Designing a minibinder for a Pseudomonas phage tail assembly chaperone

Target chaperone: MAKKFATFDEEGRLLLRFDSAVNMIPDGAIEIQAELWARMVSETDGVWSRLDGVITKQPLPPPSTGVLGMSERVWRNAAVASTEWLMNRHRDELDMQLATTLSAEQFAELLVYRQVLRNWPQSEAFPDAEQRPVAPAFLSALESVE

Starting binder, 91 residues: SEIMERLAPLFFSISHVLPPYKRRRFEEKMAEAKDVKEAAKVLAQMINYIDNEGVIEFAGPDVEEIVRKFEGEEAVDELYDFVKERLERLR

Structure prediction before any mutation:
């Protein structure tokens, strides 16, 4: 009958799970009884921890500011990148002496928006996703035409 | 930075498949990475976890190669291309 094992990190948090039928069991792994194992597999809404020899489920902590900042920088980079096609189109239209898709005022707003995005990590509101820079309304209209 | 421009987006492209606790744990490790080598190692460890725990078959038979190749020994371009290719297969 296969036995179930788990390892825990230096802080006591669940690291890896093993099944003796399919895995080599590393030194230091703790055997887990079937009832507890079933809970550990099915209950993912918390942090399984071994503290003072007792395995319990701890509340899931909120993300650190480091994680929030990483997420917001990724969002910001994608937001800047999503406007690149319009920057290129405007340049091409001017170079070809064509009527531009954006007015000069709209293009200036686009430049300001892109600069506000670039500065988002230095904003006092960073990394609060609820306070992200707001895109000019004309970008939504252009996306619906595409 | 190269981490924020390339590796973190790849990380977020996959991490949704994880249970909330494990996703948070890998997120914290990625946020703590100080260079491309450390970030690549975190990404490789997450891929290894996904395959070994049977969440989805992301790397499949390549899982050992992924762990070895991308734990800080490989170019970011190769990692980027690998992850993108596998994400397309999941669609």

The target site combines a helical face (Gly66, Val67, Met70, Ser71, Arg73, Val74, Asn77), strand and loop residues around Leu14, Thr44 and Val47, and a proline-rich loop from Leu60 to Ser64. The binder meets it with its first two helices and the loop between them. All structures and effects on binding here are computed estimates, and none has been measured. Each variant is built on and compared with the incumbent, the best design so far.

1. Does predicted binding survive P20L/E28D/E53R intact? No, it weakens. In binder helix 2, Leu20 rests on target Leu60, whereas Pro20 lay on Thr44. Asp28, a carbon shorter than glutamate, loses the hydrogen bonds to target Ser64 and only grazes Val67, so lost reach may matter. Loop residue Arg53 makes no lasting contact, and binder Arg25 ends up near the like charge of target Arg13.

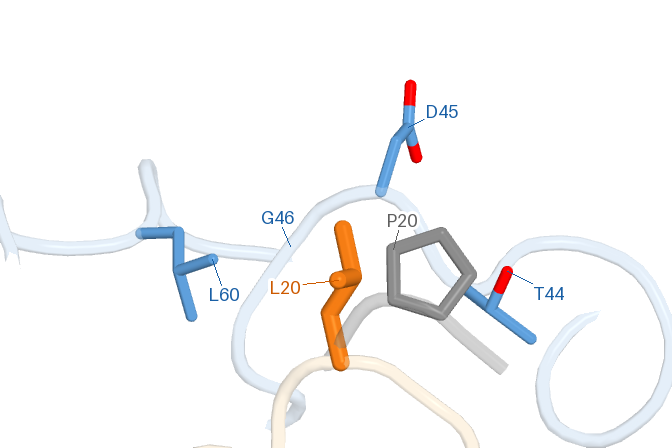
P20L beside target Thr44 and Leu60, with the old side chain gray, the new one orange and target residues blue. Dashes in these pictures mark polar contacts in a single prediction; some don't hold up in repeat predictions, and the text doesn't count them.

2. True or false: P9E/R24Y/V55G would cost the binder some predicted binding. False; it gains, and this variant becomes the incumbent. In helix 2, Arg24 hydrogen-bonded to the backbone of target Pro61 and touched Pro63; Tyr24 instead lies against Leu60 and Pro61, a nonpolar surface that plausibly suits a ring. Glu9 in helix 1 keeps proline's contact with target Val74, and loop position 55 stays uninvolved. Binder Tyr21 gains a backbone hydrogen bond with target Thr44, while binder Met4 and Lys22 lose contacts. No single edit can be credited.

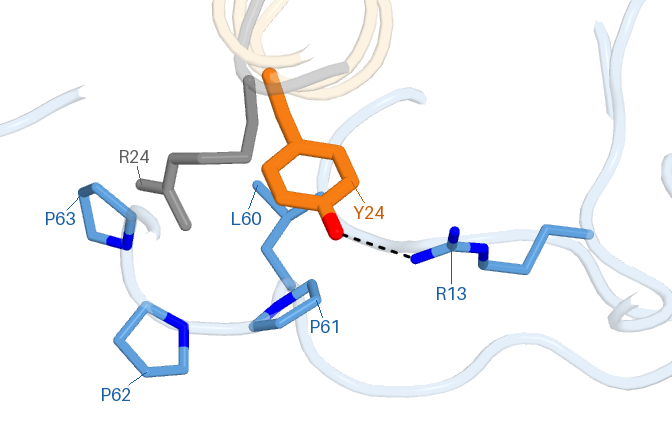
R24Y beside target Leu60, Pro61, Pro62 and Pro63.

3. Does P20V/Y21D/E57M favour binding or disfavour it? It strongly disfavours it in the model. Binder Tyr21 touched target Leu14, Val47 and Leu60 and hydrogen-bonded to the backbones of Leu14 and Thr44. Asp21 keeps only Val47, and a small charged group is probably a poor fit among these nonpolar side chains. Val20 shifts from target Thr44 to Leu60, and loop residue Met57 makes no steady contact.

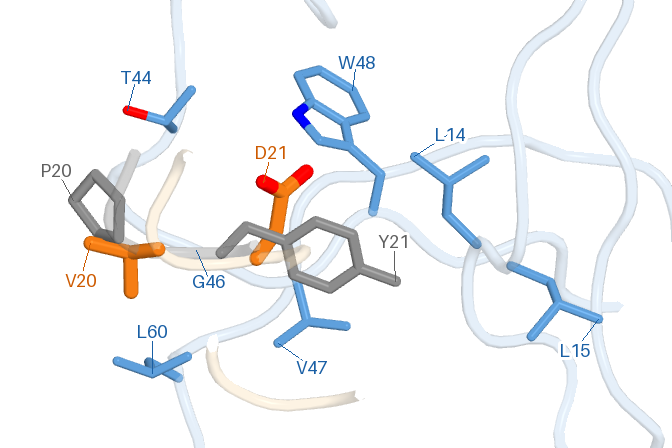
Y21D/P20V among target Leu14, Thr44, Val47 and Leu60.

4. Please excuse the basic question, but what does E9F/F12K/E27Q do to predicted affinity? It reduces it sharply, and the binder cannot be placed reliably. In the incumbent, Phe12 of helix 1 covers target Met70, Ser71 and Val74, while Glu9 touches Val74 and Glu27 touches Val67. Lysine would bring a charge onto that largely greasy patch, a possible cause, though the new contacts are unknown.

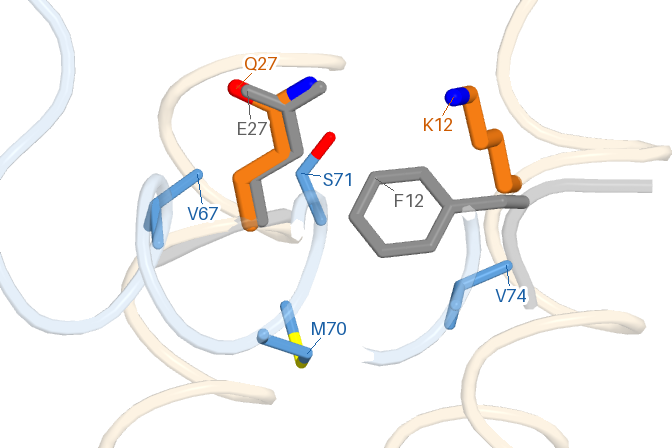
F12K/E27Q laid onto the incumbent's pose, near target Val67, Met70, Ser71 and Val74.

5. Does modelled binding come through A44L/F82Y/L90Y intact? Yes, and it improves, making this the new incumbent. Binder position 44 in helix 3 and positions 82 and 90 in helix 5 have no steady target contact before or after. The edits might help the binder's own fold, but the contacts do not explain the gain.

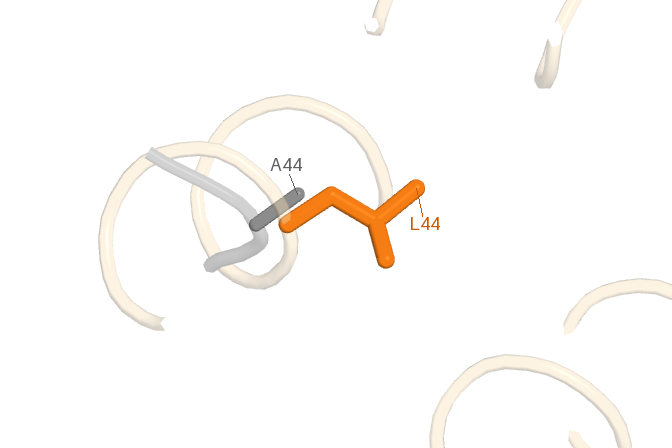
A44L, with no target residue close enough to draw.

6. True or false: N52I/E53S/G54L is expected to cost some binding. True, binding weakens. These binder positions, at the end of helix 3 and in the following loop, hold no lasting contact with the target in either design. Glycine allows turns that leucine resists, so loop strain is conceivable, but the interface offers no explanation.

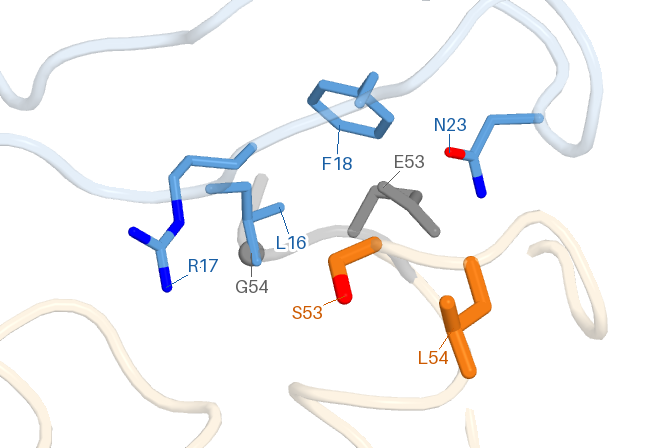
E53S/G54L near target Leu16, Arg17, Phe18 and Asn23, with the old binder laid onto the new pose.

7. Do the predictions favour E5K/R25H/E27Y or disfavour it? They disfavour it heavily, and no trustworthy pose emerges. The incumbent's Glu5, in helix 1, hydrogen-bonds to target Asn77, its Arg25 bonds to the Leu14 backbone, and its Glu27 lies on Val67. Lysine cannot accept a hydrogen bond as glutamate can, and histidine lacks arginine's reach; either could contribute.

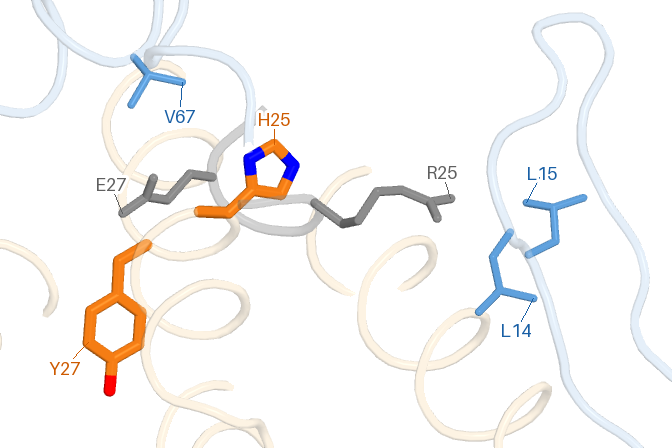
R25H/E27Y laid onto the incumbent's pose, near target Leu14, Leu15 and Val67.

8. What does E5M/E27V/A31Y do to computed affinity? It lowers it greatly. Met5 gives up the hydrogen bond to target Asn77 and leans on Arg73 and Val74. Val27 still touches target Val67, and Tyr31, like alanine before it, meets Gly66 and Val67. Yet binder Glu28 loses its bonds to Ser64, and binder Tyr21 leaves Leu60, suggesting that the bulky ring at 31 may displace helix 2.

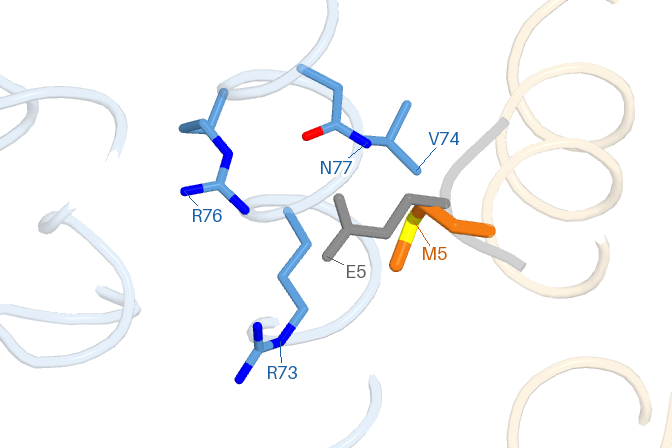
E5M beside target Arg73, Val74, Arg76 and Asn77.

9. Does predicted binding survive F12H/Y24F/E27Q? No, it weakens severely. Phe24 stays on target Pro61 and Gln27 on Val67, but His12 retains only Val74, letting go of Met70 and Ser71. A smaller, more polar ring probably covers this patch poorly. However, E27Q also accompanied F12K, so its share cannot be separated.

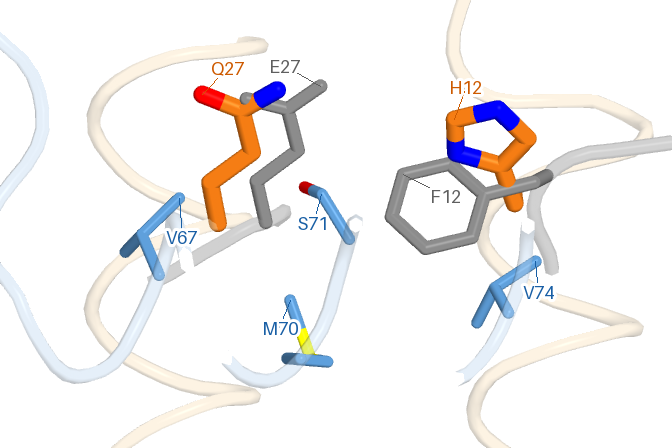
F12H/E27Q near target Val67, Met70, Ser71 and Val74.

10. True or false: A8G/R25T/F58W would lose binding in the model. True, some is lost. Without alanine's methyl group, Gly8 in helix 1 leaves target Met70 and merely brushes Val74. Thr25 appears too short to keep arginine's bond to the Leu14 backbone. In a binder loop, Trp58 skims target Asn23 where phenylalanine skimmed Leu16. New hydrogen bonds from binder Glu9 to Asn77 and binder Lys22 to the Leu15 backbone evidently do not compensate.

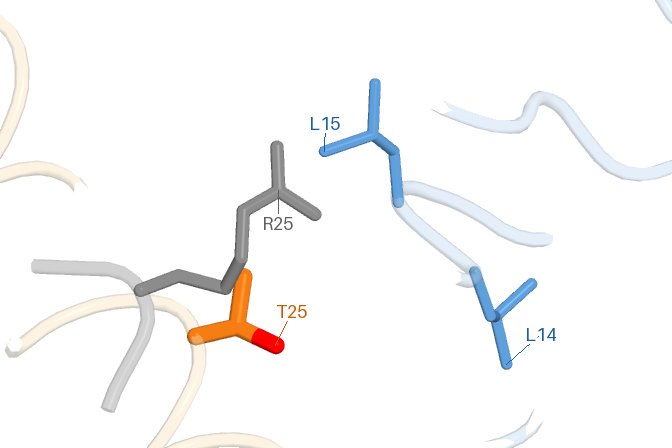
R25T beside target Leu14 and Leu15.

11. Is binding expected to gain or suffer from E5G/P19I/P20F? It suffers greatly, and the model finds no dependable placement. The incumbent's Pro19 and Pro20 rest on target Thr44 where the binder's loop enters helix 2. Replacing both may loosen that rigid corner, while Gly5 has no side chain to offer target Asn77.

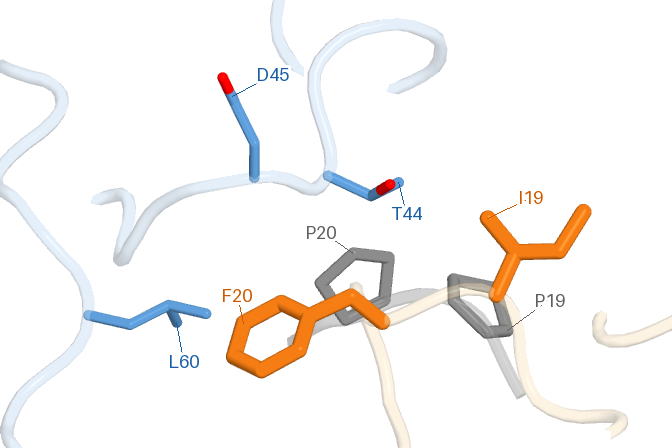
P19I/P20F laid onto the incumbent's pose, near target Thr44, Asp45 and Leu60.

12. Another basic question: what does E5K/P19L/E27D do to predicted affinity? It cuts it steeply, leaving the pose uncertain. The edits replace the binder residues that met target Asn77, Thr44 and Val67, respectively. Lys5 would put positive charge near target Arg73 and Arg76, and Asp27 offers less carbon surface for Val67, but both explanations are conjecture.

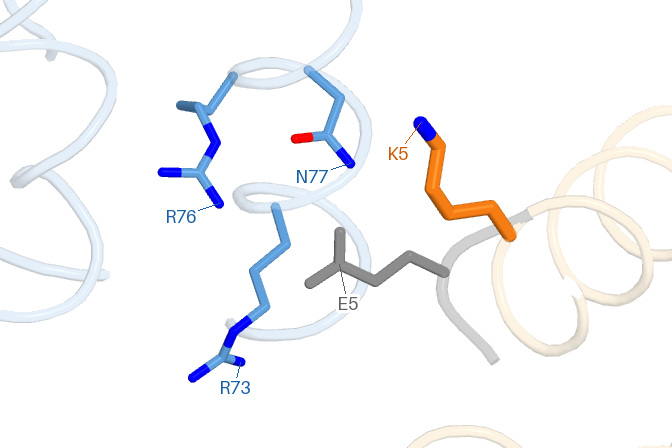
E5K laid onto the incumbent's pose, near target Arg73, Arg76 and Asn77.

13. Does computed binding hold up under E5Y/E9R/R25Q? No, it falls a long way. Tyr5 touches target Asn77 without glutamate's hydrogen bond, and Arg9 has little of the former contact with Val74. Gln25 preserves the bond to the Leu14 backbone. Suspicion therefore leans toward helix 1, which loses two negative charges and gains a positive one near the target's arginines.

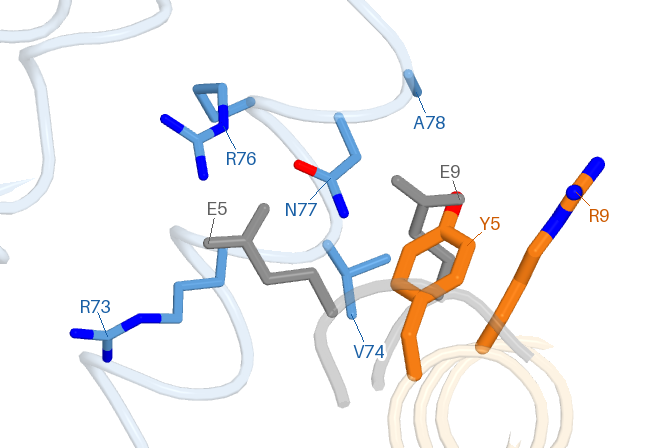
E5Y/E9R beside target Arg73, Val74, Arg76 and Asn77.

14. True or false: A8G/P20I/I56F would cost predicted binding. True, a great deal, and the binder's position becomes doubtful. Ala8 had rested on target Met70 and Pro20 on Thr44, while loop residue Ile56 only brushed Asn23. Glycine and the loss of proline could each loosen a contacting helix, though no reliable structure confirms this.

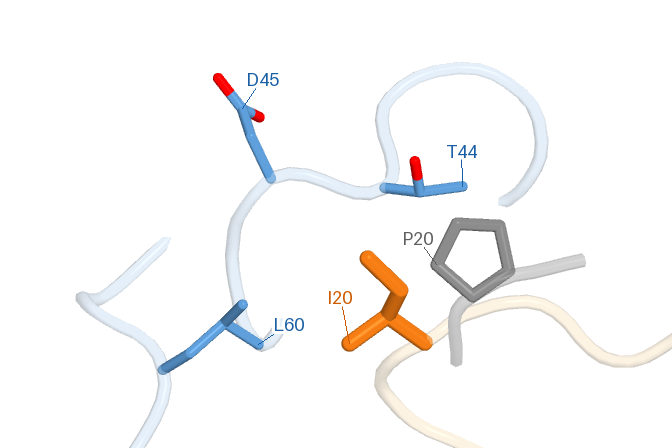
P20I laid onto the incumbent's pose, near target Thr44, Asp45 and Leu60.

15. Does A8V/Y24R/K41E favour modelled binding or disfavour it? It disfavours it. Val8 keeps the contact with target Met70, and position 41 in helix 3 stays clear of the target. Where tyrosine lay on Pro61, the restored Arg24 touches Leu60 and Pro63 and bonds to the backbones of Pro61 and Pro62. Binder Glu9 also gains a bond to Asn77. However, binder Tyr21 loses Leu60 and its bonds to Leu14 and Thr44, which may outweigh these additions.

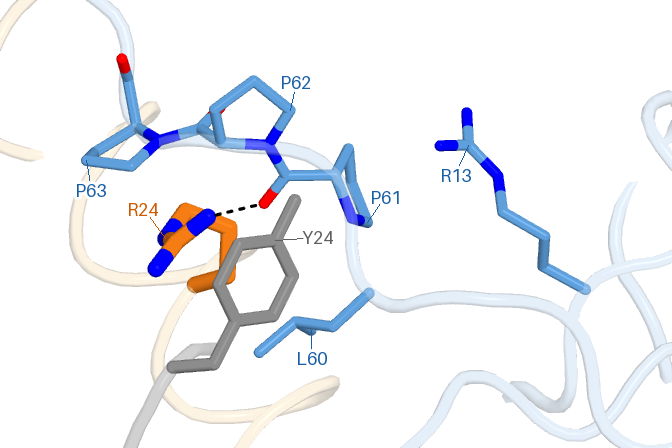
Y24R beside target Leu60, Pro61, Pro62 and Pro63.

16. What is P19A/E28D/M30Q expected to do to affinity? Reduce it substantially, with no credible pose remaining. In the incumbent, Pro19 meets target Thr44, Glu28 bonds to Ser64, and Met30 in helix 2 lies against Met70. Aspartate may again fall short of Ser64, and polar glutamine is probably a poorer partner for methionine.

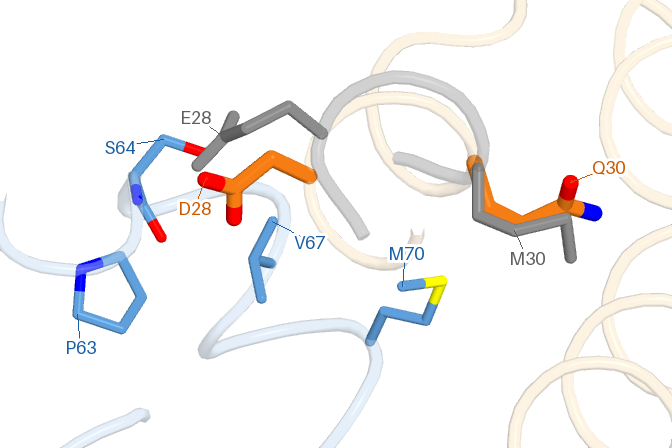
E28D/M30Q laid onto the incumbent's pose, near target Ser64, Val67 and Met70.

The best design overall is variant 5, which carries P9E/R24Y/V55G and A44L/F82Y/L90Y. It is predicted to bind better than the start, with a confidently modelled interface.

Its sequence: SEIMERLAELFFSISHVLPPYKRYRFEEKMAEAKDVKEAAKVLLQMINYIDNEGGIEFAGPDVEEIVRKFEGEEAVDELYDYVKERLERYR

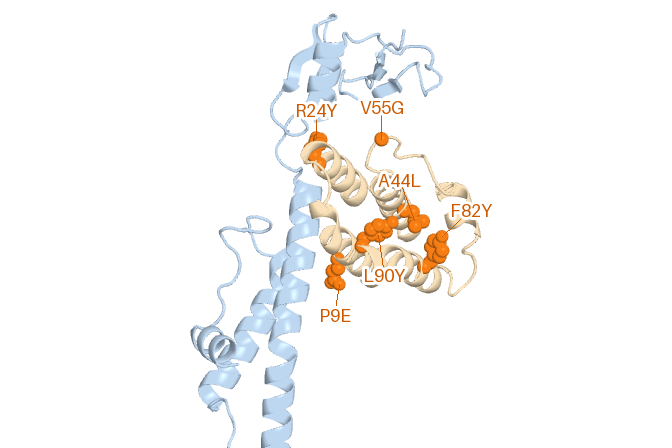
The whole final complex, with the target pale blue, the binder pale orange and side chains that differ from the start as orange spheres.

What does this target want from a binder? Edits always came in groups, so individual preferences remain inferences. On the target's helical face, the predictions favour nonpolar cover from binder Phe12, Ala8 and Met30 around Met70, with a small Ala31 against Gly66 and Val67. They favour glutamates at binder position 5 to bond with Asn77, at 9 and 27 to lie against Val74 and Val67, and at 28 to reach Ser64.

Across the rest of the site, they favour binder Pro19 and Pro20 against Thr44, Tyr21 spanning Leu14, Thr44, Val47 and Leu60, Tyr24 on Pro61, and a long hydrogen-bond donor such as Arg25 for the Leu14 backbone. They argue against polar replacements at binder positions 12 and 30, glycine at 8, shorter side chains at 21, 25 and 28, bulk at 31, and positive charge at 5 or 9. Every variant that replaces Glu5, Pro19 or Glu27 suffers a large predicted loss, so those residues are best kept.